The binder covers a largely helical surface of the pyocin activator protein PrtN from Alteromonadaceae, formed by the start of the target chain and a long helix near its end. It is a 90-residue minibinder that presents its first and third helices to this surface. All structures and binding outcomes here come from computation rather than measurement.

Target sequence, possibly a single domain: MNSTTLSLLAQFGSAIIPFTDVVEKYIEVSYDTAIKQVKAGDIELNIFRLGNRQSSPYLVHVDDLSALLEKKRKNAMESLKECARELASARGKR

Starting binder: SMSDDEVISELMKIVEENMKLKEKLDDVLENGSSDEEKEKLSKEITEFIKEANEAFKDMEDVSDPEIKRILKQLQEYVKDFENDFKAAFN

Here is the predicted structure of the unmutated complex.
């Protein structure tokens, strides 16, 4: 279990998290848009329902949320390093 | 005060150290370690977070919008790392 998963468990208090809570904290679009994006594959996150009804809430396992966040954060940090390197190079050429 | 070149250089150092310490932390959690190794890493991470936040404070007056964007994003990720560290070691 990595540090991201432990942090999410401390934050949400459960291994099974309502997707509404995930959207509120980490996905900056409406709940309905977030569902469409997950189903389209635009957000790499497994969501599921325990009930058979359309009204059953979507849920997320903490391990799947952790994997999404780690990928996004690693990509963001690599992007920041790349941007800083490019900025330093451009200033040095002058 | 810090020049733009000094800010860029320091931000690059912070990014690389954060990534390195995150990998070390997760390696320790996955593979286990002695109490001595955990204590050493805990001190390393605590010092890094303190020094990074002090550096961010010294950079607050930077005006270049691209540097400002990098600074703000890095502050968010260092905060995320601090939360991960506290959860793992508490």
């Amino acid at each position: 279990m990595n540090s991201t998963t432990l942090s999410l468990l401390a934050q949400f208090g459960s291994a099974i998290i309502p997707f509404t809570d995930v959207v509120e904290k980490y996905i900056e679009v409406s709940y309905d848009t977030a569902i469409k994006q997950v189903k389209a594959g635009d957000i790499e996150l497994n969501i599921f329902r325990l009930g058979n009804r359309q009204s059953s809430p979507y849920l997320v396992h903490v391990d799947d949320l952790s994997a999404l966040l780690e990928k996004k954060r690693k990509n963001a940090m690599e992007s920041l390093k790349e941007c800083a390197r490019e900025l330093a190079s451009a200033r040095g050429k002058r | 005060s810090m020049s733009d070149d000094e800010v860029i250089s320091e931000l690059m150092k912070i990014v690389e150290e954060n990534m390195k310490l995150k990998e070390k932390l997760d390696d320790v959690l996955e593979n286990g370690s002695s109490d001595e190794e955990k204590e050493k890493l805990s001190k390393e991470i605590t010092e890094f977070i303190k020094e990074a936040n002090e550096a961010f404070k010294d950079m607050e007056d930077v005006s270049d919008p691209e540097i400002k964007r990098i600074l703000k994003q890095l502050q968010e990720y260092v905060k995320d790392f601090e939360n991960d560290f506290k959860a793992a070691f508490n």

Mutations are always in the binder. Each mutant is made from, and compared with, the best design so far, initially the starting binder.

## Mutant 1

Q: Binder Asp26 hydrogen-bonds to target Ser3 near the like-charged Glu70, Leu29 packs against target Asn2, Ser3 and Leu6, and Glu66 grazes target Leu87. What does D26E/L29F/E66Q do?

A: It is predicted to diminish binding greatly, leaving no reliable pose. Larger side chains at 26 and 29 may crowd the target's N-terminus, though neither is tested alone.

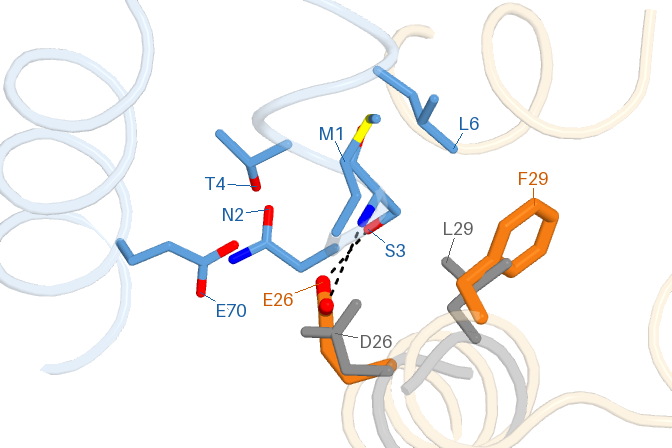
D26E and L29F near target Asn2, Ser3, Leu6 and Glu70, with old side chains gray, new ones orange and target residues blue. Here and below, any dashes link polar atoms that lie close in one sampled model; the description keeps to bonds found in a majority of the models.

## Mutant 2

Q: Binder Leu25 rests on target Ser3, Asp26's hydrogen-bond partner. How does L25I/D26K fare?

A: It is a far poorer predicted binder, with no dependable placement. Lysine could complement target Glu70, but probably cannot replace aspartate's short hydrogen bonds. Isoleucine's branching may also matter.

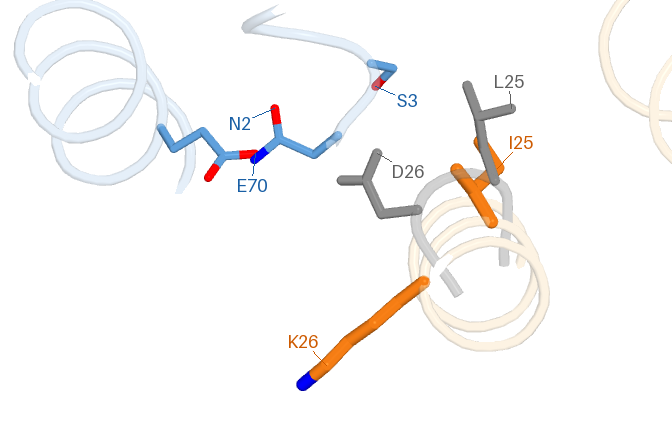
D26K and L25I laid onto the earlier design's pose, with target Asn2, Ser3 and Glu70.

## Mutant 3

Q: Binder Ile8 packs against target Ala84, Leu87 and Ala88. Binder Asp84 hydrogen-bonds to target Thr4 and Ser7 and salt-bridges to Arg73. What follows from I8W/D84T?

A: Predicted binding falls sharply, and the pose becomes uncertain. Tryptophan may be too bulky, while threonine lacks the charge for the salt bridge.

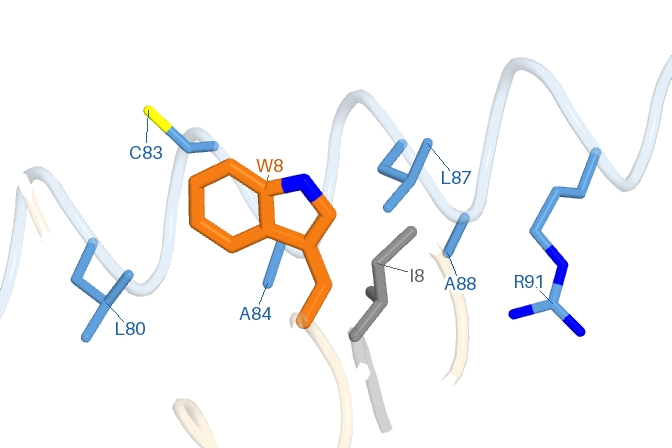
I8W with target Leu80, Cys83, Ala84, Leu87, Ala88 and Arg91.

## Mutant 4

Q: Binder Asp4 salt-bridges to target Arg91, and binder Ala88 brushes target Ser3 and Leu6. Does D4V/A88V matter?

A: Predicted binding is essentially unchanged. Val4 still packs against target Arg91, and Val88 meets target Ser3. The salt bridge seems dispensable, unless the added packing offsets its loss.

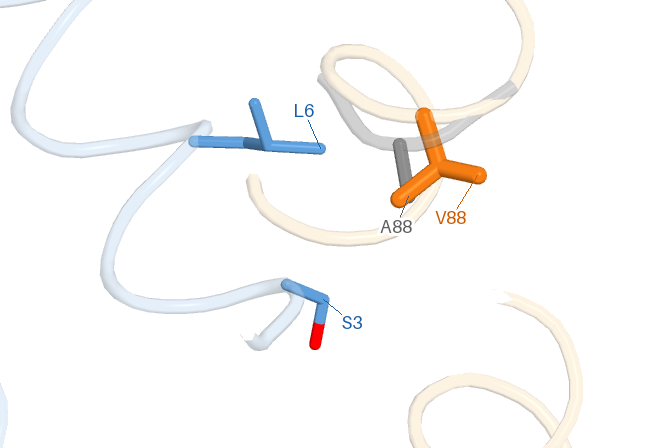
A88V beside target Ser3 and Leu6.

## Mutant 5

Q: Binder Asp5 also pairs with target Arg91, while binder Ala88 lies lightly against target Ser3 and Leu6. What about D5E/A88F?

A: This is a much poorer predicted binder. Glu5 keeps the salt bridge and Phe88 packs against target Ser3 and Leu6, but binder Tyr77 loses target Leu80 and binder Ala87 loses Leu6. The ring may displace helix 3, although these contacts hardly explain so large a drop.

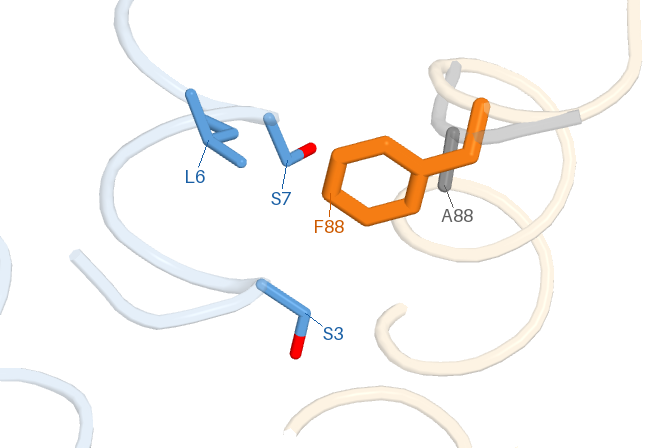
A88F with target Ser3, Leu6 and Ser7, the old binder laid onto the new pose.

## Mutant 6

Q: Binder Gln73 packs against target Leu80, while Glu66 and Asn83 skim target Leu87 and Ser7, respectively. How does E66Q/Q73L/N83H compare?

A: It is a comparable predicted binder. Gln66 packs against target Leu87 and His83 hydrogen-bonds to target Ser7, but Leu73 makes only glancing contact and helix 1 loses some packing. Gains and losses may cancel.

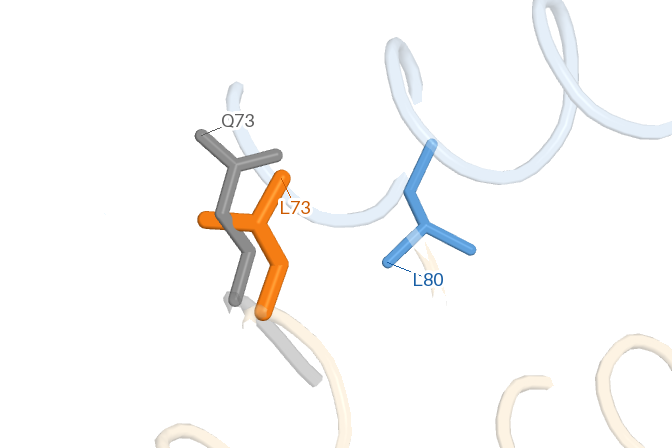
Q73L beside target Leu80.

## Mutant 7

Q: Binder Lys22 bonds to target Ser3, Thr4 and Glu70, Leu74 packs against target Met77 and Leu80, and Asp84 bonds to target Thr4, Ser7 and Arg73. What does K22S/L74T/D84S do?

A: It is predicted to diminish binding severely, and no credible pose emerges. The serines cannot form salt bridges and threonine offers less nonpolar surface, so any of these changes could contribute.

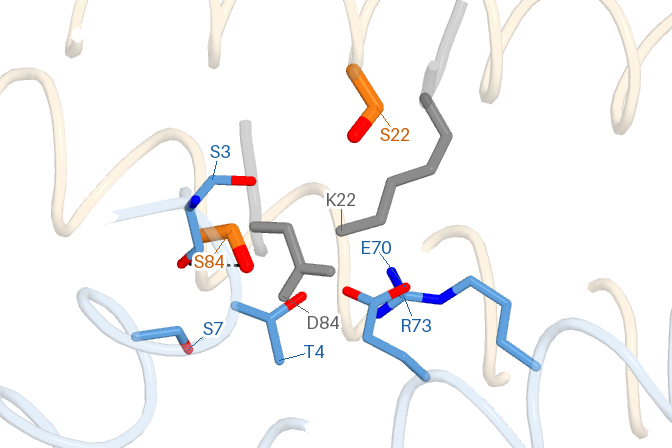
D84S and K22S with target Ser3, Thr4, Ser7, Glu70 and Arg73.

## Mutant 8

Q: Binder Glu16 grazes target Lys81 and Arg85, while Leu29 and Asp84 both lie against the target's N-terminal segment. What happens with E16L/L29F/D84E?

A: The result is a far poorer predicted binder in a different pose. Phe29 and Glu84 have no lasting target contact, and Leu16 only brushes target Cys83. Glutamate preserves the charge at 84, so reach may matter too, but the other mutations cloud that inference.

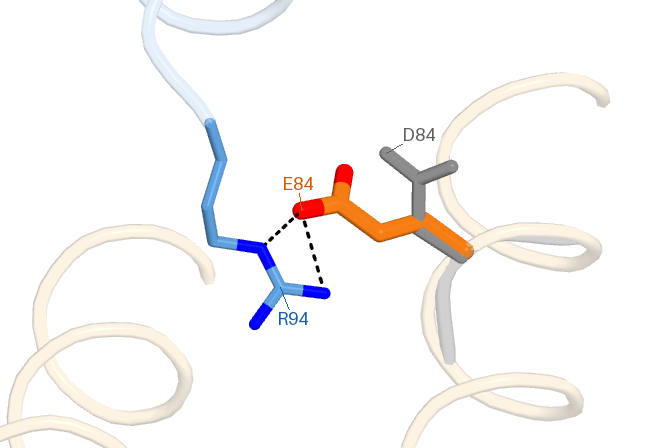
D84E with target Arg94, the old binder laid onto the new pose.

## Mutant 9

Q: Binder Ile8 sits on target Ala84, Leu87 and Ala88, Asn83 skims target Ser7, and binder Ala87 packs against target Leu6 and Ser7. How does I8Y/N83S/A87G fare?

A: Predicted binding drops steeply. Tyr8 loses target Ala88, Ser83 still only skims target Ser7, and Gly87 loses its hold. Other helix 1 contacts disappear too. The ring may fit badly, and glycine both removes packing and tends to destabilize helices.

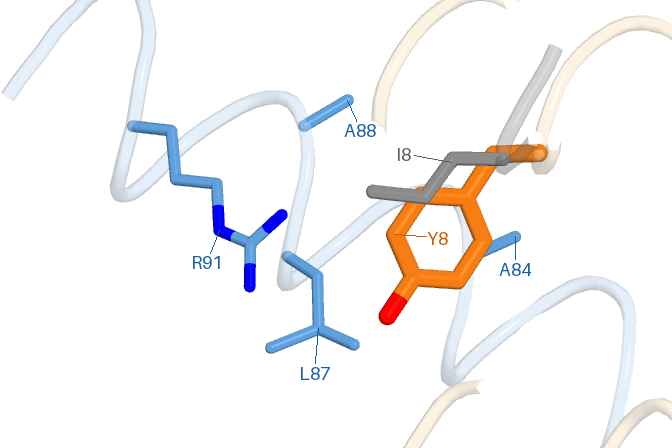
I8Y with target Ala84, Leu87, Ala88 and Arg91.

## Mutant 10

Q: Binder Leu29 covers target Asn2, Ser3 and Leu6, Leu74 covers target Met77 and Leu80, and Asp84 pairs with target Arg73. What does L29V/L74F/D84N do?

A: It makes a poorer predicted binder. Val29 keeps the same partners, Phe74 trades target Met77 for Ala76, and helix 1 contacts shift. Asn84 still hydrogen-bonds to target Thr4 and Ser7 but loses the salt bridge, suggesting that the charge contributes.

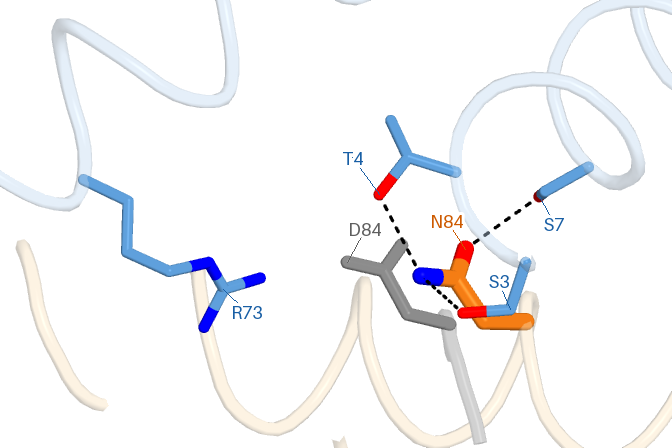
D84N with target Ser3, Thr4, Ser7 and Arg73.

## Mutant 11

Q: Binder Asp5 pairs with target Arg91, and Glu16 lightly touches target Lys81 and Arg85. What follows from D5E/E16L?

A: The pair is predicted to diminish binding greatly, and the binder docks differently. Glu5 merely brushes target Arg73, and Leu16 target Cys83. Both mutants carrying E16L change pose, hinting that an acid near those basic residues helps orient the binder.

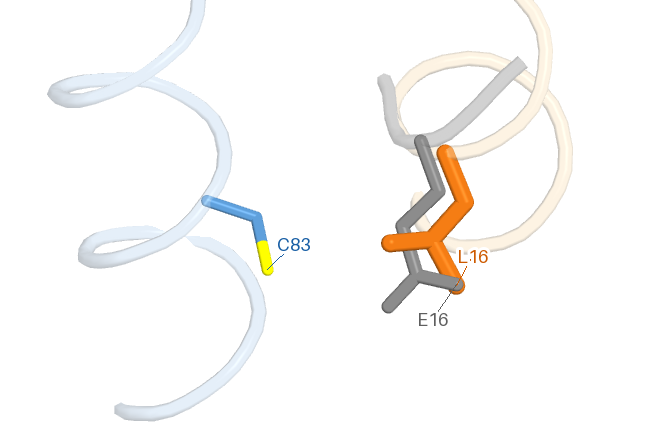
E16L with target Cys83, the old binder laid onto the new pose.

## Mutant 12

Q: Binder Asp4 and Asp5 pair with target Arg91, and Asp26 bonds to target Ser3. How does D4A/D5P/D26G compare?

A: It is a much poorer predicted binder without a trustworthy pose. Glycine removes the side chain that bonds to target Ser3, neither 4 nor 5 remains acidic, and proline may disturb helix 1.

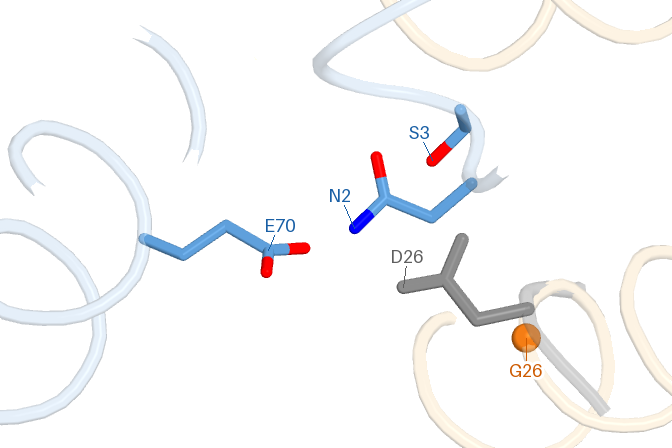
D26G laid onto the earlier design's pose, with target Asn2, Ser3 and Glu70.

## Mutant 13

Q: Binder Asp5 salt-bridges to target Arg91, and Gln73 rests on target Leu80. What does D5R/Q73R do?

A: Predicted binding holds steady. Arg5 only grazes target Gly92, binder Arg73 still packs against target Leu80, and binder Glu16 gains a salt bridge to target Lys81. That gain may compensate, or Asp5 may contribute little.

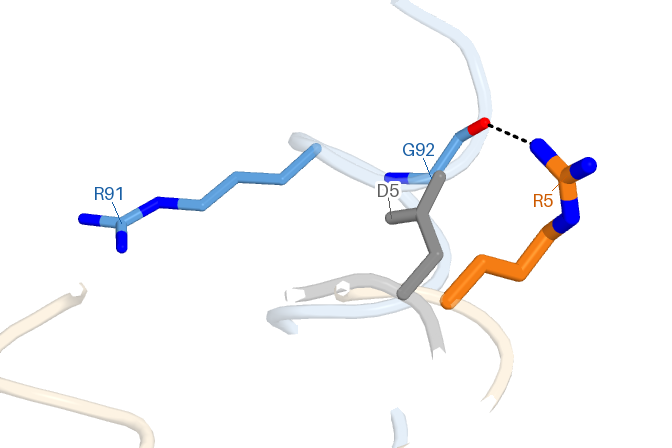
D5R near target Arg91 and Gly92.

## Mutant 14

Q: Binder Asn18 packs against target Met77, and Met19 against target Met77 and Glu78. What happens with N18S/M19Q?

A: It is predicted to boost binding and becomes the best design so far, carrying both mutations forward. Ser18 leaves the interface, while Gln19 hydrogen-bonds to target Glu78 and Lys81. Nearby packing shifts, with binder Val15 gaining target Leu80 and Leu74 losing target Met77. An amide, able to donate and accept hydrogen bonds, plausibly suits this charged pair better than methionine.

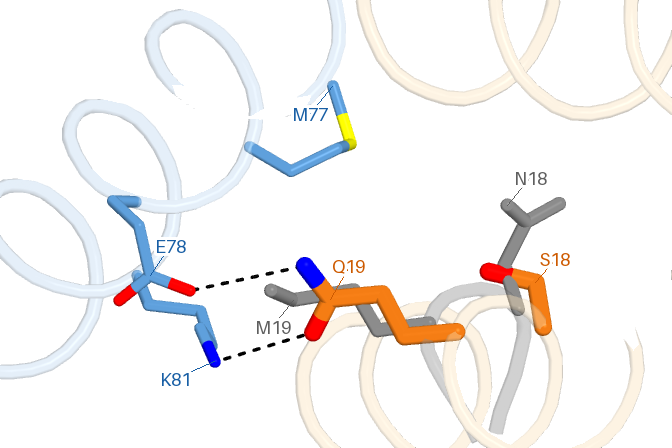
M19Q and N18S with target Met77, Glu78 and Lys81.

## Mutant 15

Q: Binder Leu11 and Glu51 have no persistent target contact, and Asn83 skims target Ser7. How does L11I/E51D/N83Q fare?

A: This better predicted binder becomes the best design so far, and all three mutations are kept. Gln83 hydrogen-bonds to target Ser7, Ile11 grazes target Leu80, and Asp51 stays off the interface. Glutamine's extra reach may help, though His83 also bonded to that serine without a net gain.

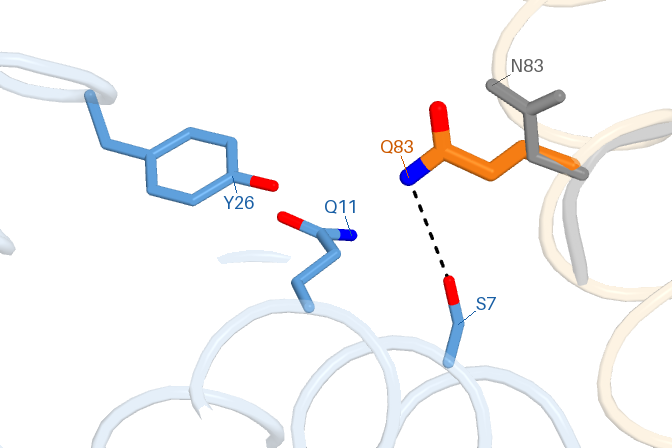
N83Q with target Ser7, Gln11 and Tyr26.

## Mutant 16

Q: Binder Ser33 is off the interface, Ile70 packs against target Leu80, Cys83 and Ala84, and Gln73 now just brushes target Met77 and Leu80. Does S33A/I70L/Q73R matter?

A: Predicted binding is about the same, so the mutations are not kept. Ala33 makes no steady contact and Leu70 keeps isoleucine's partners. Binder Arg73 packs against target Leu80 and hydrogen-bonds to the backbone of target Ala76, apparently to little effect.

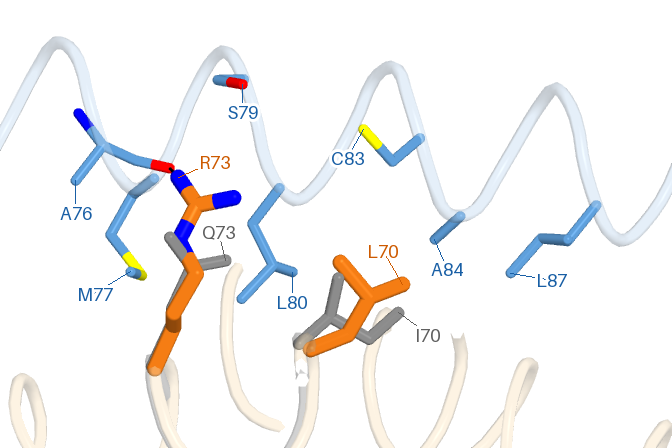
I70L and Q73R with target Ala76, Met77, Leu80, Cys83 and Ala84.

## Mutant 17

Q: Binder Tyr77 packs against target Arg73 and Met77, and Gln83 bonds to target Ser7. What does Y77A/Q83N do?

A: It is predicted to diminish binding. Ala77 retains only target Met77, and Asn83 loses the hydrogen bond. Both side chains are probably too short, though their effects cannot be separated.

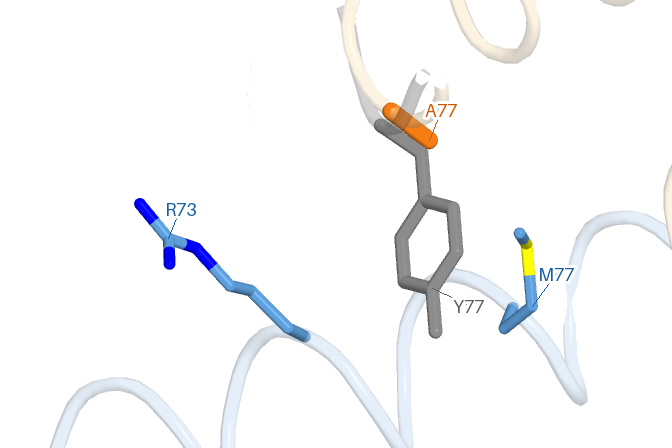
Y77A beside target Arg73 and Met77.

## Mutant 18

Q: Binder Met12 packs against target Lys81 and Ala84, Val15 against target Met77, Leu80 and Lys81, and Ile70 against target Leu80, Cys83 and Ala84. How does M12I/V15A/I70L compare?

A: It is a similar predicted binder and is set aside. Ile12 meets target Ala84 and Arg85, Ala15 keeps only target Lys81, and Leu70 retains its partners. New contacts, including binder Ile11 with target Leu80 and Glu16 with target Arg85, may offset the lost packing.

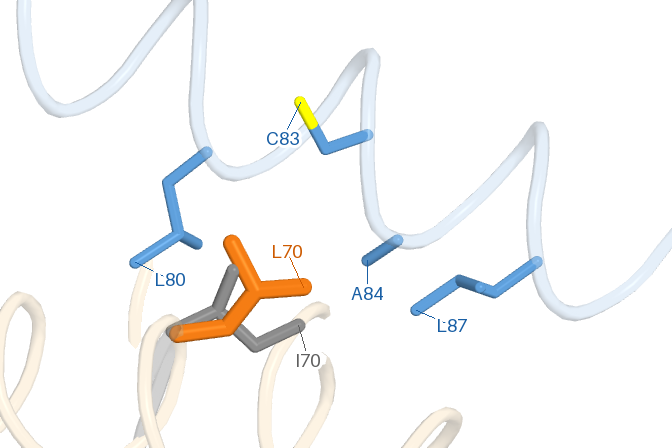
I70L with target Leu80, Cys83, Ala84 and Leu87.

## The overall best design

Mutant 15, carrying L11I/N18S/M19Q/E51D/N83Q, is a better predicted binder than the start and has a confidently modelled interface.

Final binder: SMSDDEVISEIMKIVEESQKLKEKLDDVLENGSSDEEKEKLSKEITEFIKDANEAFKDMEDVSDPEIKRILKQLQEYVKDFEQDFKAAFN

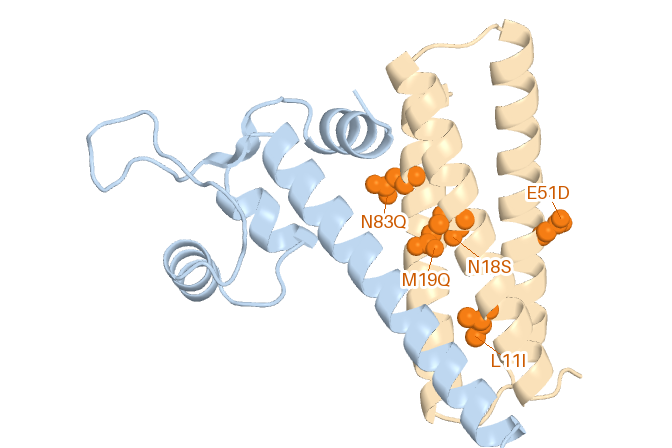
The final complex, with the target pale blue, the binder pale orange and side chains that differ from the start as orange spheres.

## What the target wants

Around the target's Ser3, Thr4, Ser7, Glu70 and Arg73, the predictions favor well-fitted polar side chains: binder Lys22, Asp26 and Asp84, supported by Asp80 and Gln83. Every mutant replacing Asp26 or Asp84 is a poorer predicted binder, although each carries other mutations too. Leu25, Leu29 and Ala87 supply the adjoining packing.

Along the target helix from Met77 to Ala88, the predictions favor aliphatic side chains at binder positions 8, 12, 15 and 70, with some latitude at the last three. They also favor tyrosine at 77, glutamine at 19 facing target Glu78 and Lys81, and keeping Glu16. Binder Asp4 and Asp64 pair with target Arg91 in the final model, but position 4 tolerates valine, and position 73 accepts varied side chains.

Mutants with aromatic rings at binder positions 8, 29, 74 or 88, glycine at 26 or 87, or glutamate or proline at 5 all have poorer predicted binding. None of these changes is isolated, but the predictions favor avoiding them.